The target is a WXG100 family type VII secretion target from Dermabacter: MMKGMDPGSVETMAGELESLAVSLRDTGSNAVNMVQSLEWAGEDRENFLAQLGTLAHAGDDNAARLGLLAENARGQVAEQRAASSAG

The starting binder is a nanobody, numbered sequentially along its chain: QVQLVESGGGLAKPGGSLRLSCVATGTIYSGYYKGWYRQAPGKDRELVAEIASFGLITYADSVKGRFTISRDDAKNAVYLQMSDLKSEDTAVYYCNIRIRILDSDGLYTADYWGQGTRVTVSS

The predicted pose of the binder on its target:
Amino acid sequence: MMKGMDPGSVETMAGELESLAVSLRDTGSNAVNMVQSLEWAGEDRENFLAQLGTLAHAGDDNAARLGLLAENARGQVAEQRAASSAG
Amino acid sequence: QVQLVESGGGLAKPGGSLRLSCVATGTIYSGYYKGWYRQAPGKDRELVAEIASFGLITYADSVKGRFTISRDDAKNAVYLQMSDLKSEDTAVYYCNIRIRILDSDGLYTADYWGQGTRVTVSS
């Protein structure tokens, strides 16, 4: 997968993917915290928070997927370094 | 393996307070929900309070205004401050952590439970 790409560029890409994952988690947390802090009560609030929770949920899932992609990219770089050092 | 250690249970009088603690040890993929359930004799286990990784807090109606959940992510801990205790709060309280696991089969949720800590509220 990473053939044709130098290890430094792969590391930069992996770091950017991790940064996006953090941003995605932060966005969900900020939205939930904002709504929870409003002067708002009743069934409509609970329904809105449930929907927002579903979106934050999906955001956390996608952040995990970005993290895994970053780990896989770094794993390929480590394998390249090990192979080059042996040879 | 995630292991959960609860503490803080015991005997209290009506109107009293207790603080439950739960510390998670082991490899944790990602904390998703952390919370407390309880089970009284002859009853189903019920949610008491939980907090999502993204900050959403949920309480059972029967404990709203009396119990407060909190967490310390640096210690992998979740706490339940119980105030204005009533006899109906008597139960075994269980710490629960749900995590999301991503593997080759997809993304799914795994539950981990503590062994429970007994809370007894009696005059």

All structures and outcomes described here are computer predictions rather than measurements.

Q: What happens to the starting nanobody with Y29I+Y32D+Y33M+F54N?

A: The modelled interface deteriorates, and the mutant has no reliable placement on the target. In the starting binder, Tyr32 of CDR1 packs against and hydrogen-bonds to target His57, while Phe54 of CDR2 lies over target Gly53, Ala56 and His57. Trading both rings for small polar groups plausibly uncovers this helical surface. Binder Tyr29 and Tyr33 have no steady contact, though their swaps may also contribute.

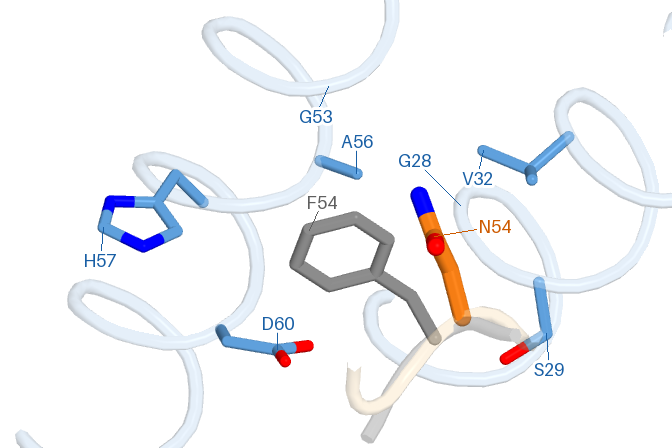
F54N is overlaid on the earlier pose near target Gly53, Ala56 and His57, with the old side chain gray, the new one orange and target residues blue. Here and below, any dashes link polar atoms that lie close in one sampled model; the description keeps to bonds found in a majority of the models.

Q: How does Y33V+L56D+L102T+L107Y fare?

A: It is a poorer predicted binder than the start, with no dependable pose. The lost leucines all touch the target: Leu56 in CDR2 meets Val32, Gln36 and Leu49, while in CDR3 Leu102 meets Arg65 and Leu68, and Leu107 meets Asp61. A charged aspartate seems ill suited to the greasy patch at target Val32 and Leu49, but its effect cannot be separated from the others.

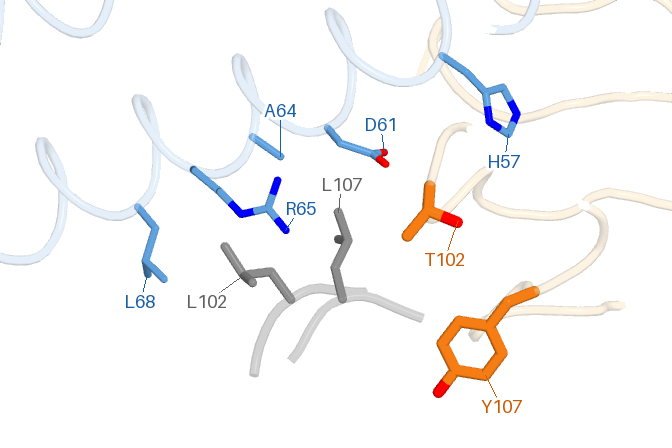
L107Y and L102T are overlaid on the earlier pose beside target Asp61, Arg65 and Leu68.

Q: What comes of Y29I+F54Q+G55V+L107Q?

A: The modelled interface deteriorates relative to the start, leaving the new contacts uncertain. Polar glutamines replace the binder's Phe54, which covers target Ala56 and its neighbours, and Leu107, which rests on target Asp61. Binder Gly55 makes a backbone hydrogen bond to target Gln36, and a branched valine may restrict the loop shape that allows it.

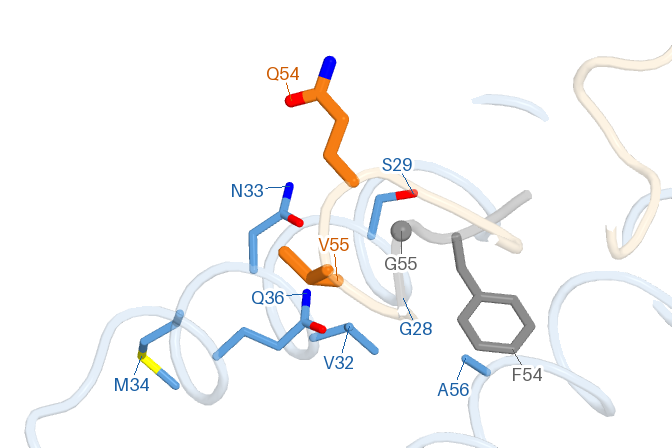
F54Q and G55V are superimposed on the earlier pose near target Val32, Gln36 and Ala56.

Q: What does S53M do alone?

A: It gives a poorer predicted binder than the start. Ser53 in the binder's CDR2 hydrogen-bonds to target Asp60, and methionine has no comparable donor to offer a carboxylate. Losing that polar partner is a likely cause, although the mutant cannot be placed firmly enough to tell.

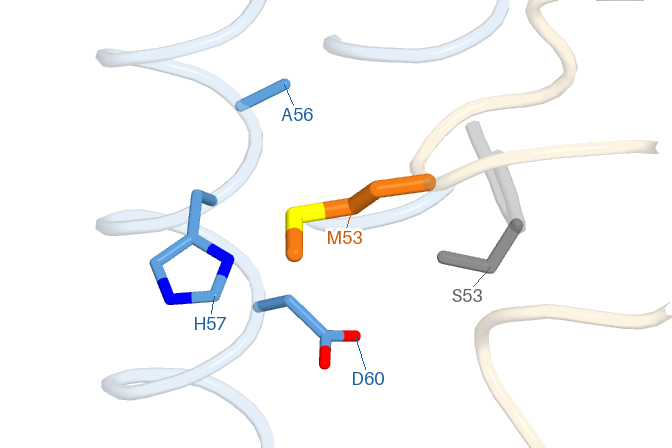
S53M is shown with target Ala56, His57 and Asp60.

Q: How does Y32L+Y33N compare with the running best?

A: The modelled interface deteriorates, and no convincing pose emerges. Leucine at binder position 32 stays hydrophobic but lacks the ring and hydroxyl with which tyrosine can engage target His57. Binder Tyr33 has no steady contact in the starting design, yet its ring may help shape CDR1, so either swap could be responsible.

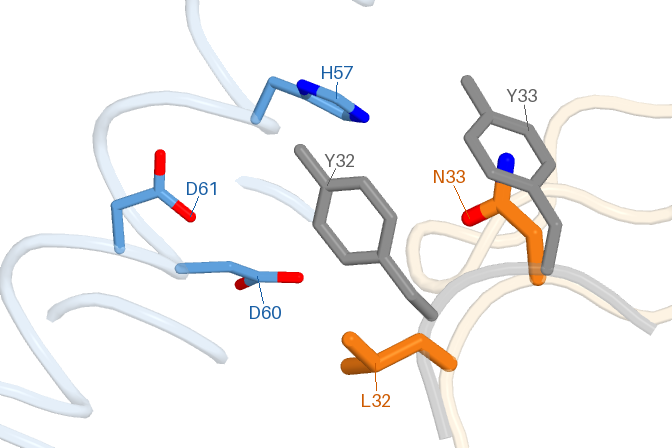
Y32L and Y33N are laid over the earlier pose beside target His57, Asp60 and Asp61.

Q: What is the effect of Y32N+Y33F+L56V+R100K?

A: This mutant is a poorer predicted binder than the start, and its position is unresolved. Binder Arg100 in CDR3 forms a salt bridge with target Asp61; lysine keeps the charge but has less reach and fewer ways to hydrogen-bond. The binder also loses its Tyr32 ring at target His57, and valine shortens the side chain facing target Val32 and Leu49. These losses may add up.

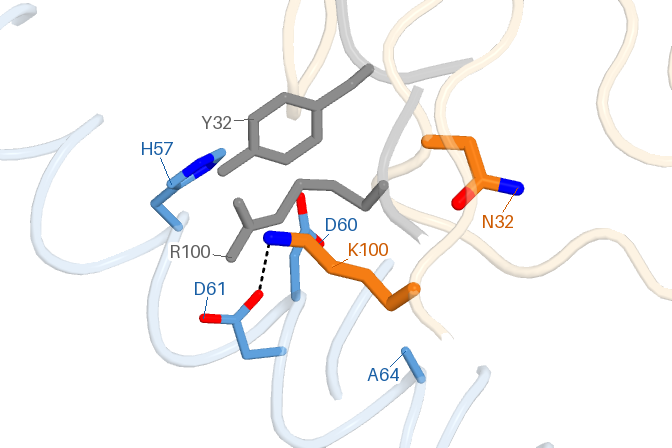
R100K and Y32N appear with target His57, Asp60 and Asp61.

Q: What follows from the single swap L107A?

A: Against the start, the modelled interface deteriorates. Binder Leu107 leans on target Asp61, whereas the alanine mutant has no trustworthy pose. So small a side chain may give less support to the interface or to CDR3 itself; the result does not establish that the contact with Asp61 is what matters.

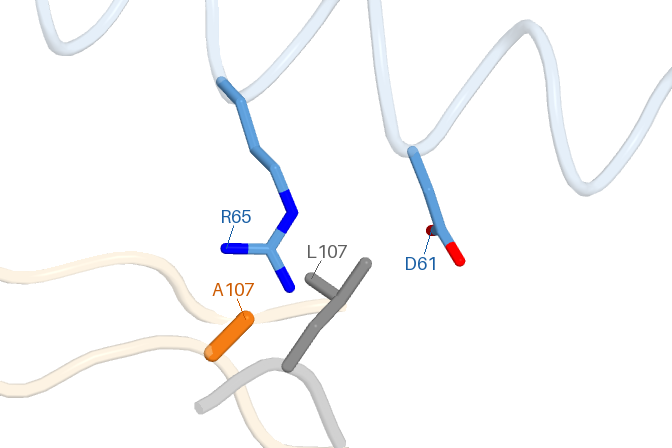
L107A is drawn beside target Asp61 and Arg65.

Q: How does the binder respond to G55R?

A: It becomes a poorer predicted binder, without a settled placement. Binder Gly55 and nearby Ile57 both make backbone hydrogen bonds to target Gln36. Glycine takes little room and permits unusual backbone angles, so arginine probably crowds or reshapes this stretch of CDR2.

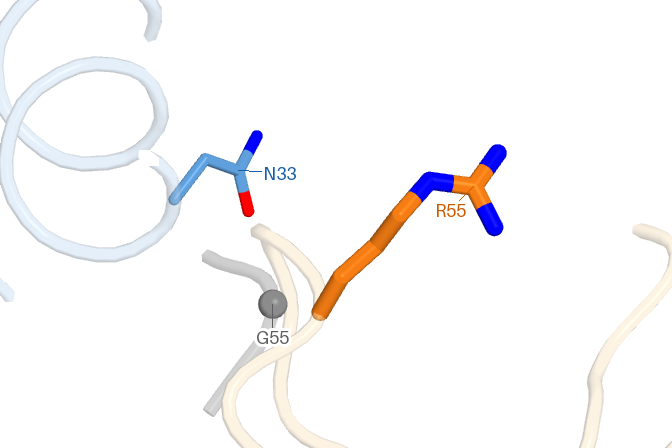
G55R is overlaid on the earlier pose next to target Asn33.

Q: What about Y32F+R100S?

A: The modelled interface deteriorates, and the start remains the running best. Phenylalanine keeps the ring of binder Tyr32 but drops the hydroxyl available to target His57, while serine cannot reproduce the salt bridge from binder Arg100 to target Asp61. Either polar loss could matter, and the mutant's pose is too uncertain to distinguish them.

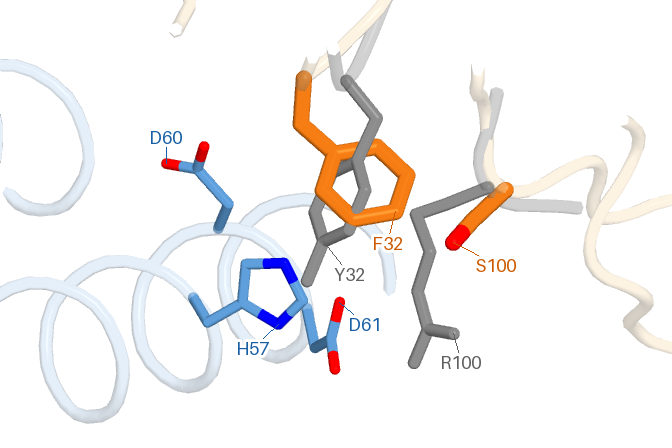
Y32F and R100S are superimposed on the earlier pose near target His57, Asp60 and Asp61.

Q: Where does S53Y+I99Y+I101S+S104L lead?

A: It leads to a poorer predicted binder than the start, with no clear docking position. Tyrosine retains a hydroxyl but holds it much farther out than binder Ser53, perhaps spoiling the hydrogen bond to target Asp60. Binder Ile99, Ile101 and Ser104 have no steady target contacts, though replacing them could alter how CDR3 folds.

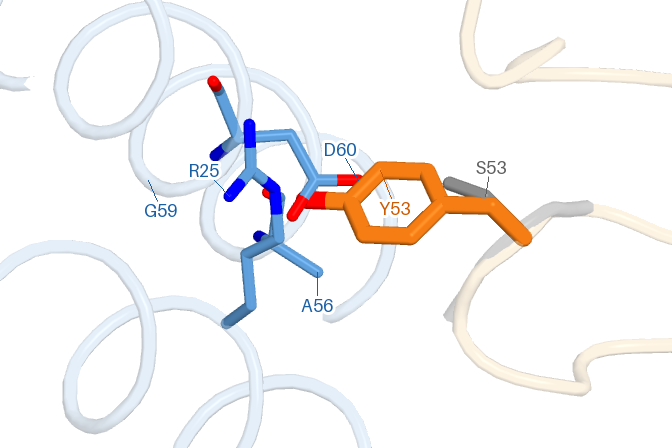
S53Y is laid over the earlier pose among target Arg25, Ala56 and Asp60.

Q: What does S53R do alone?

A: The modelled interface improves, and this mutant becomes the running best. Where serine offers a hydrogen bond, binder Arg53 forms a salt bridge with target Asp60 and packs against it. It also hydrogen-bonds to target Ser29 and to the backbone of target Arg25, against which it rests. Elsewhere, binder Leu102 gains contact with target Ala64. Since methionine is also long, the benefit probably comes from combining reach with positive charge and hydrogen-bond donors, enough to offset the nearby like charge of Arg25.

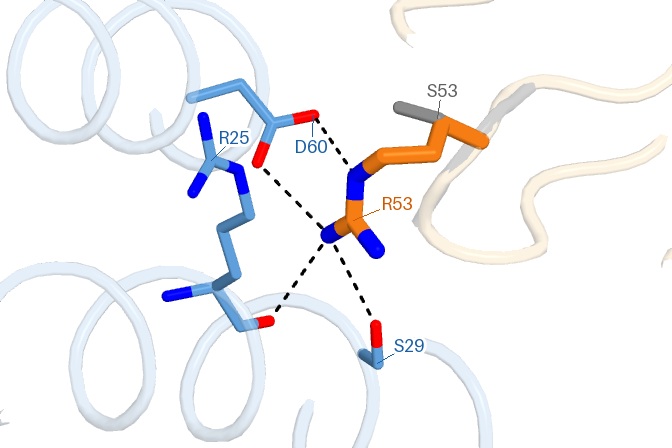
S53R is shown with target Arg25, Ser29 and Asp60.

Q: With Arg53 carried forward, what happens on making R53Y+F54Y?

A: The result is a far poorer predicted binder that cannot be reliably placed. Neutral tyrosine cannot keep the salt bridge from binder Arg53 to target Asp60. The other swap adds a hydroxyl to binder Phe54, which now lies against target Val32 as well as Gly53, Ala56 and His57, where a polar tip may be awkward to bury. The blame cannot be divided between them.

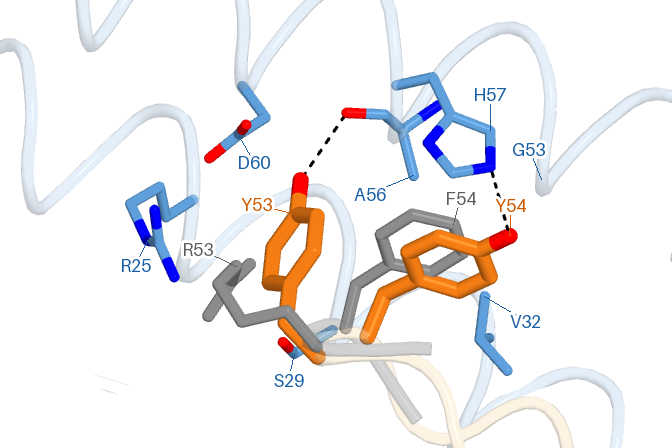
F54Y and R53Y appear with target Arg25, Val32, Ala56, His57 and Asp60.

Q: How does T109D affect the running best?

A: The modelled interface deteriorates sharply. Thr109 in the binder's CDR3 has no steady target contact, and the mutant has no dependable pose, so contacts do not explain the result. The new negative charge might disturb the loop or be unwelcome near an acidic part of the target, but that is conjecture.

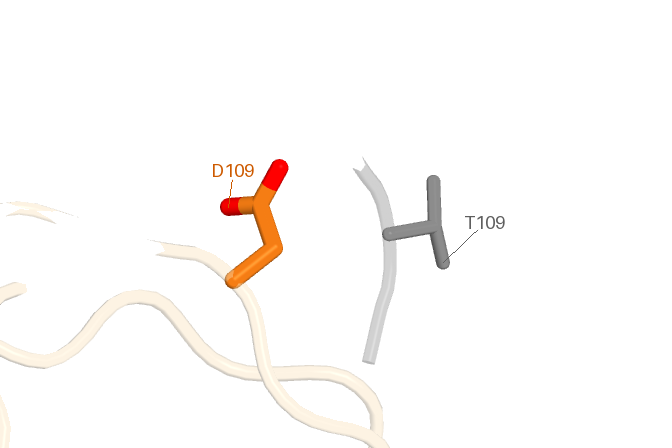
T109D is overlaid on the earlier pose, with no target residue near enough to draw.

Q: What comes of F54I+L102V+S104V+L107H?

A: It is a better predicted binder, and all four swaps join Arg53 in the running best. Binder Ile54 still covers target Gly53, Ala56 and His57, exchanging Val32 for Asp60, so an aromatic ring appears dispensable here. Binder Val102 keeps target Ala64 and Arg65 and trades Leu68 for Asp61. Binder Val104 and Asp103 gain backbone hydrogen bonds to target Arg65, and binder Arg100 now also packs against target Asp61.

There are losses too: binder His107 has no steady contact, and binder Arg53 gives up its hydrogen bonds to target Arg25 and Ser29 and its packing on Arg25. CDR3 may sit more favorably along the helix, but no single swap can take the credit.

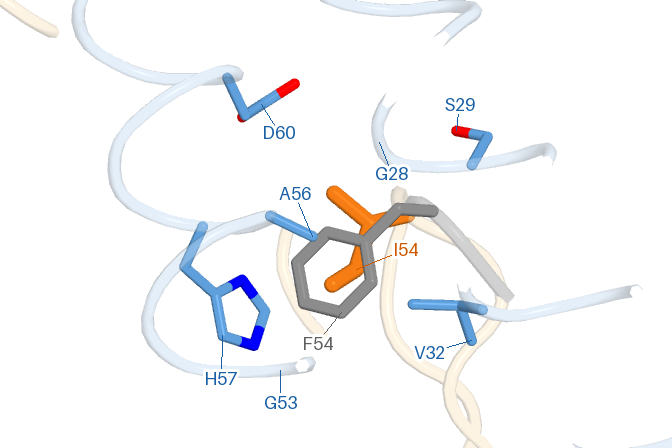
F54I is drawn with target Val32, Gly53, Ala56, His57 and Asp60.

Q: How does Y32N+Y33F+R53A+V104F fare from there?

A: The modelled interface deteriorates greatly, and no credible pose remains. In the running best, binder Tyr32 and Tyr33 both press on target His57, with Tyr33 supplying a hydrogen bond. The swaps remove the first ring and the second hydroxyl, along with the salt bridge from binder Arg53 to target Asp60. A bulky Phe104 might also disturb the binder's backbone bond to target Arg65. Several anchors probably fail together.

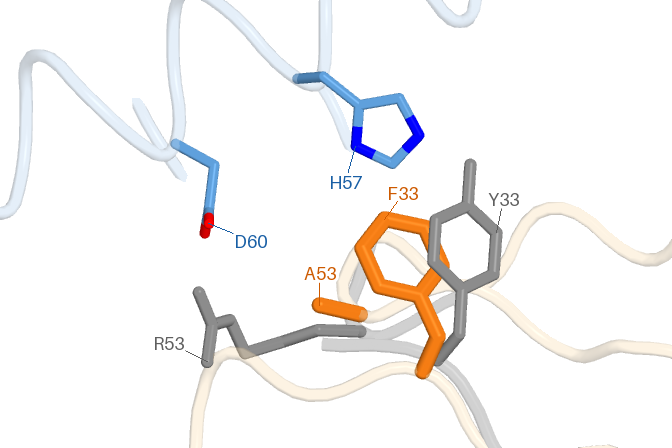
R53A and Y33F are superimposed on the earlier pose beside target His57 and Asp60.

Q: What is the effect of K34M+T58N?

A: The mutant is a better predicted binder than the running best, and both swaps are kept. Neither binder position 34 in CDR1 nor 58 in CDR2 touches the target steadily, before or after. Binder Arg100 loses its packing on target Asp61 but retains the salt bridge. The contacts do not account for the gain, which may reflect a change in how the loops are supported.

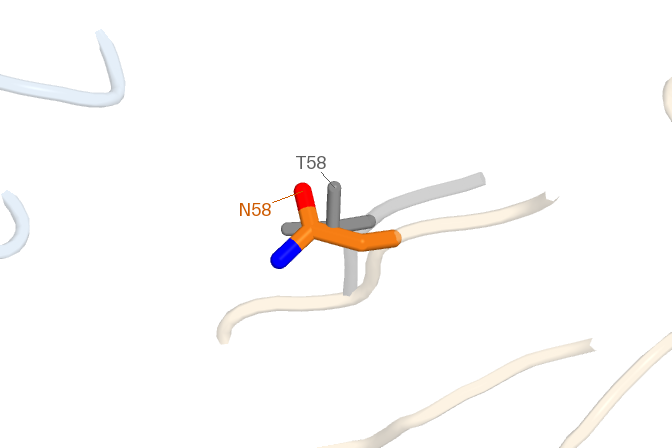
T58N is shown with no target residue close enough to draw.

Q: Which design is best overall?

A: It carries K34M+S53R+F54I+T58N+L102V+S104V+L107H and is a far better predicted binder than the start, although its interface is modelled with only moderate confidence.

Its sequence is: QVQLVESGGGLAKPGGSLRLSCVATGTIYSGYYMGWYRQAPGKDRELVAEIARIGLINYADSVKGRFTISRDDAKNAVYLQMSDLKSEDTAVYYCNIRIRIVDVDGHYTADYWGQGTRVTVSS

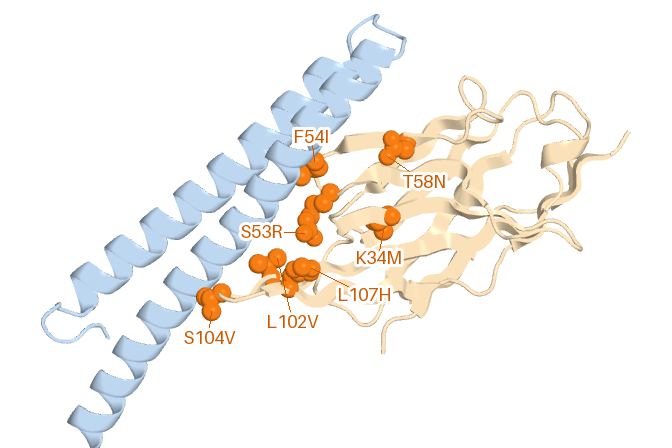
The whole final complex shows the target in pale blue and the binder in pale orange, with side chains that differ from the start as orange spheres.

Q: What does this target want from a binder?

A: The predictions favor arginines at binder positions 53 and 100, facing target Asp60 and Asp61; only the benefit of Arg53 is isolated by a single swap. They favor tyrosines at binder positions 32 and 33 around target His57, a hydrophobic residue such as isoleucine at 54 over target Ala56, and leucine at 56 against target Val32 and Leu49. Backbone hydrogen bonds link binder Gly55 and Ile57 to target Gln36, and binder Asp103 to target Arg65, while a compact Val102 on the binder fits against target Asp61, Ala64 and Arg65.

The predictions disfavor the binder swaps S53M, G55R, L107A and especially T109D, each tested alone. Less directly, they argue against polar replacements at 54 and 56, and against giving up the tyrosines or arginines that meet the target. They also suggest care with binder positions that have no steady contact, since swaps there can move predicted binding in either direction.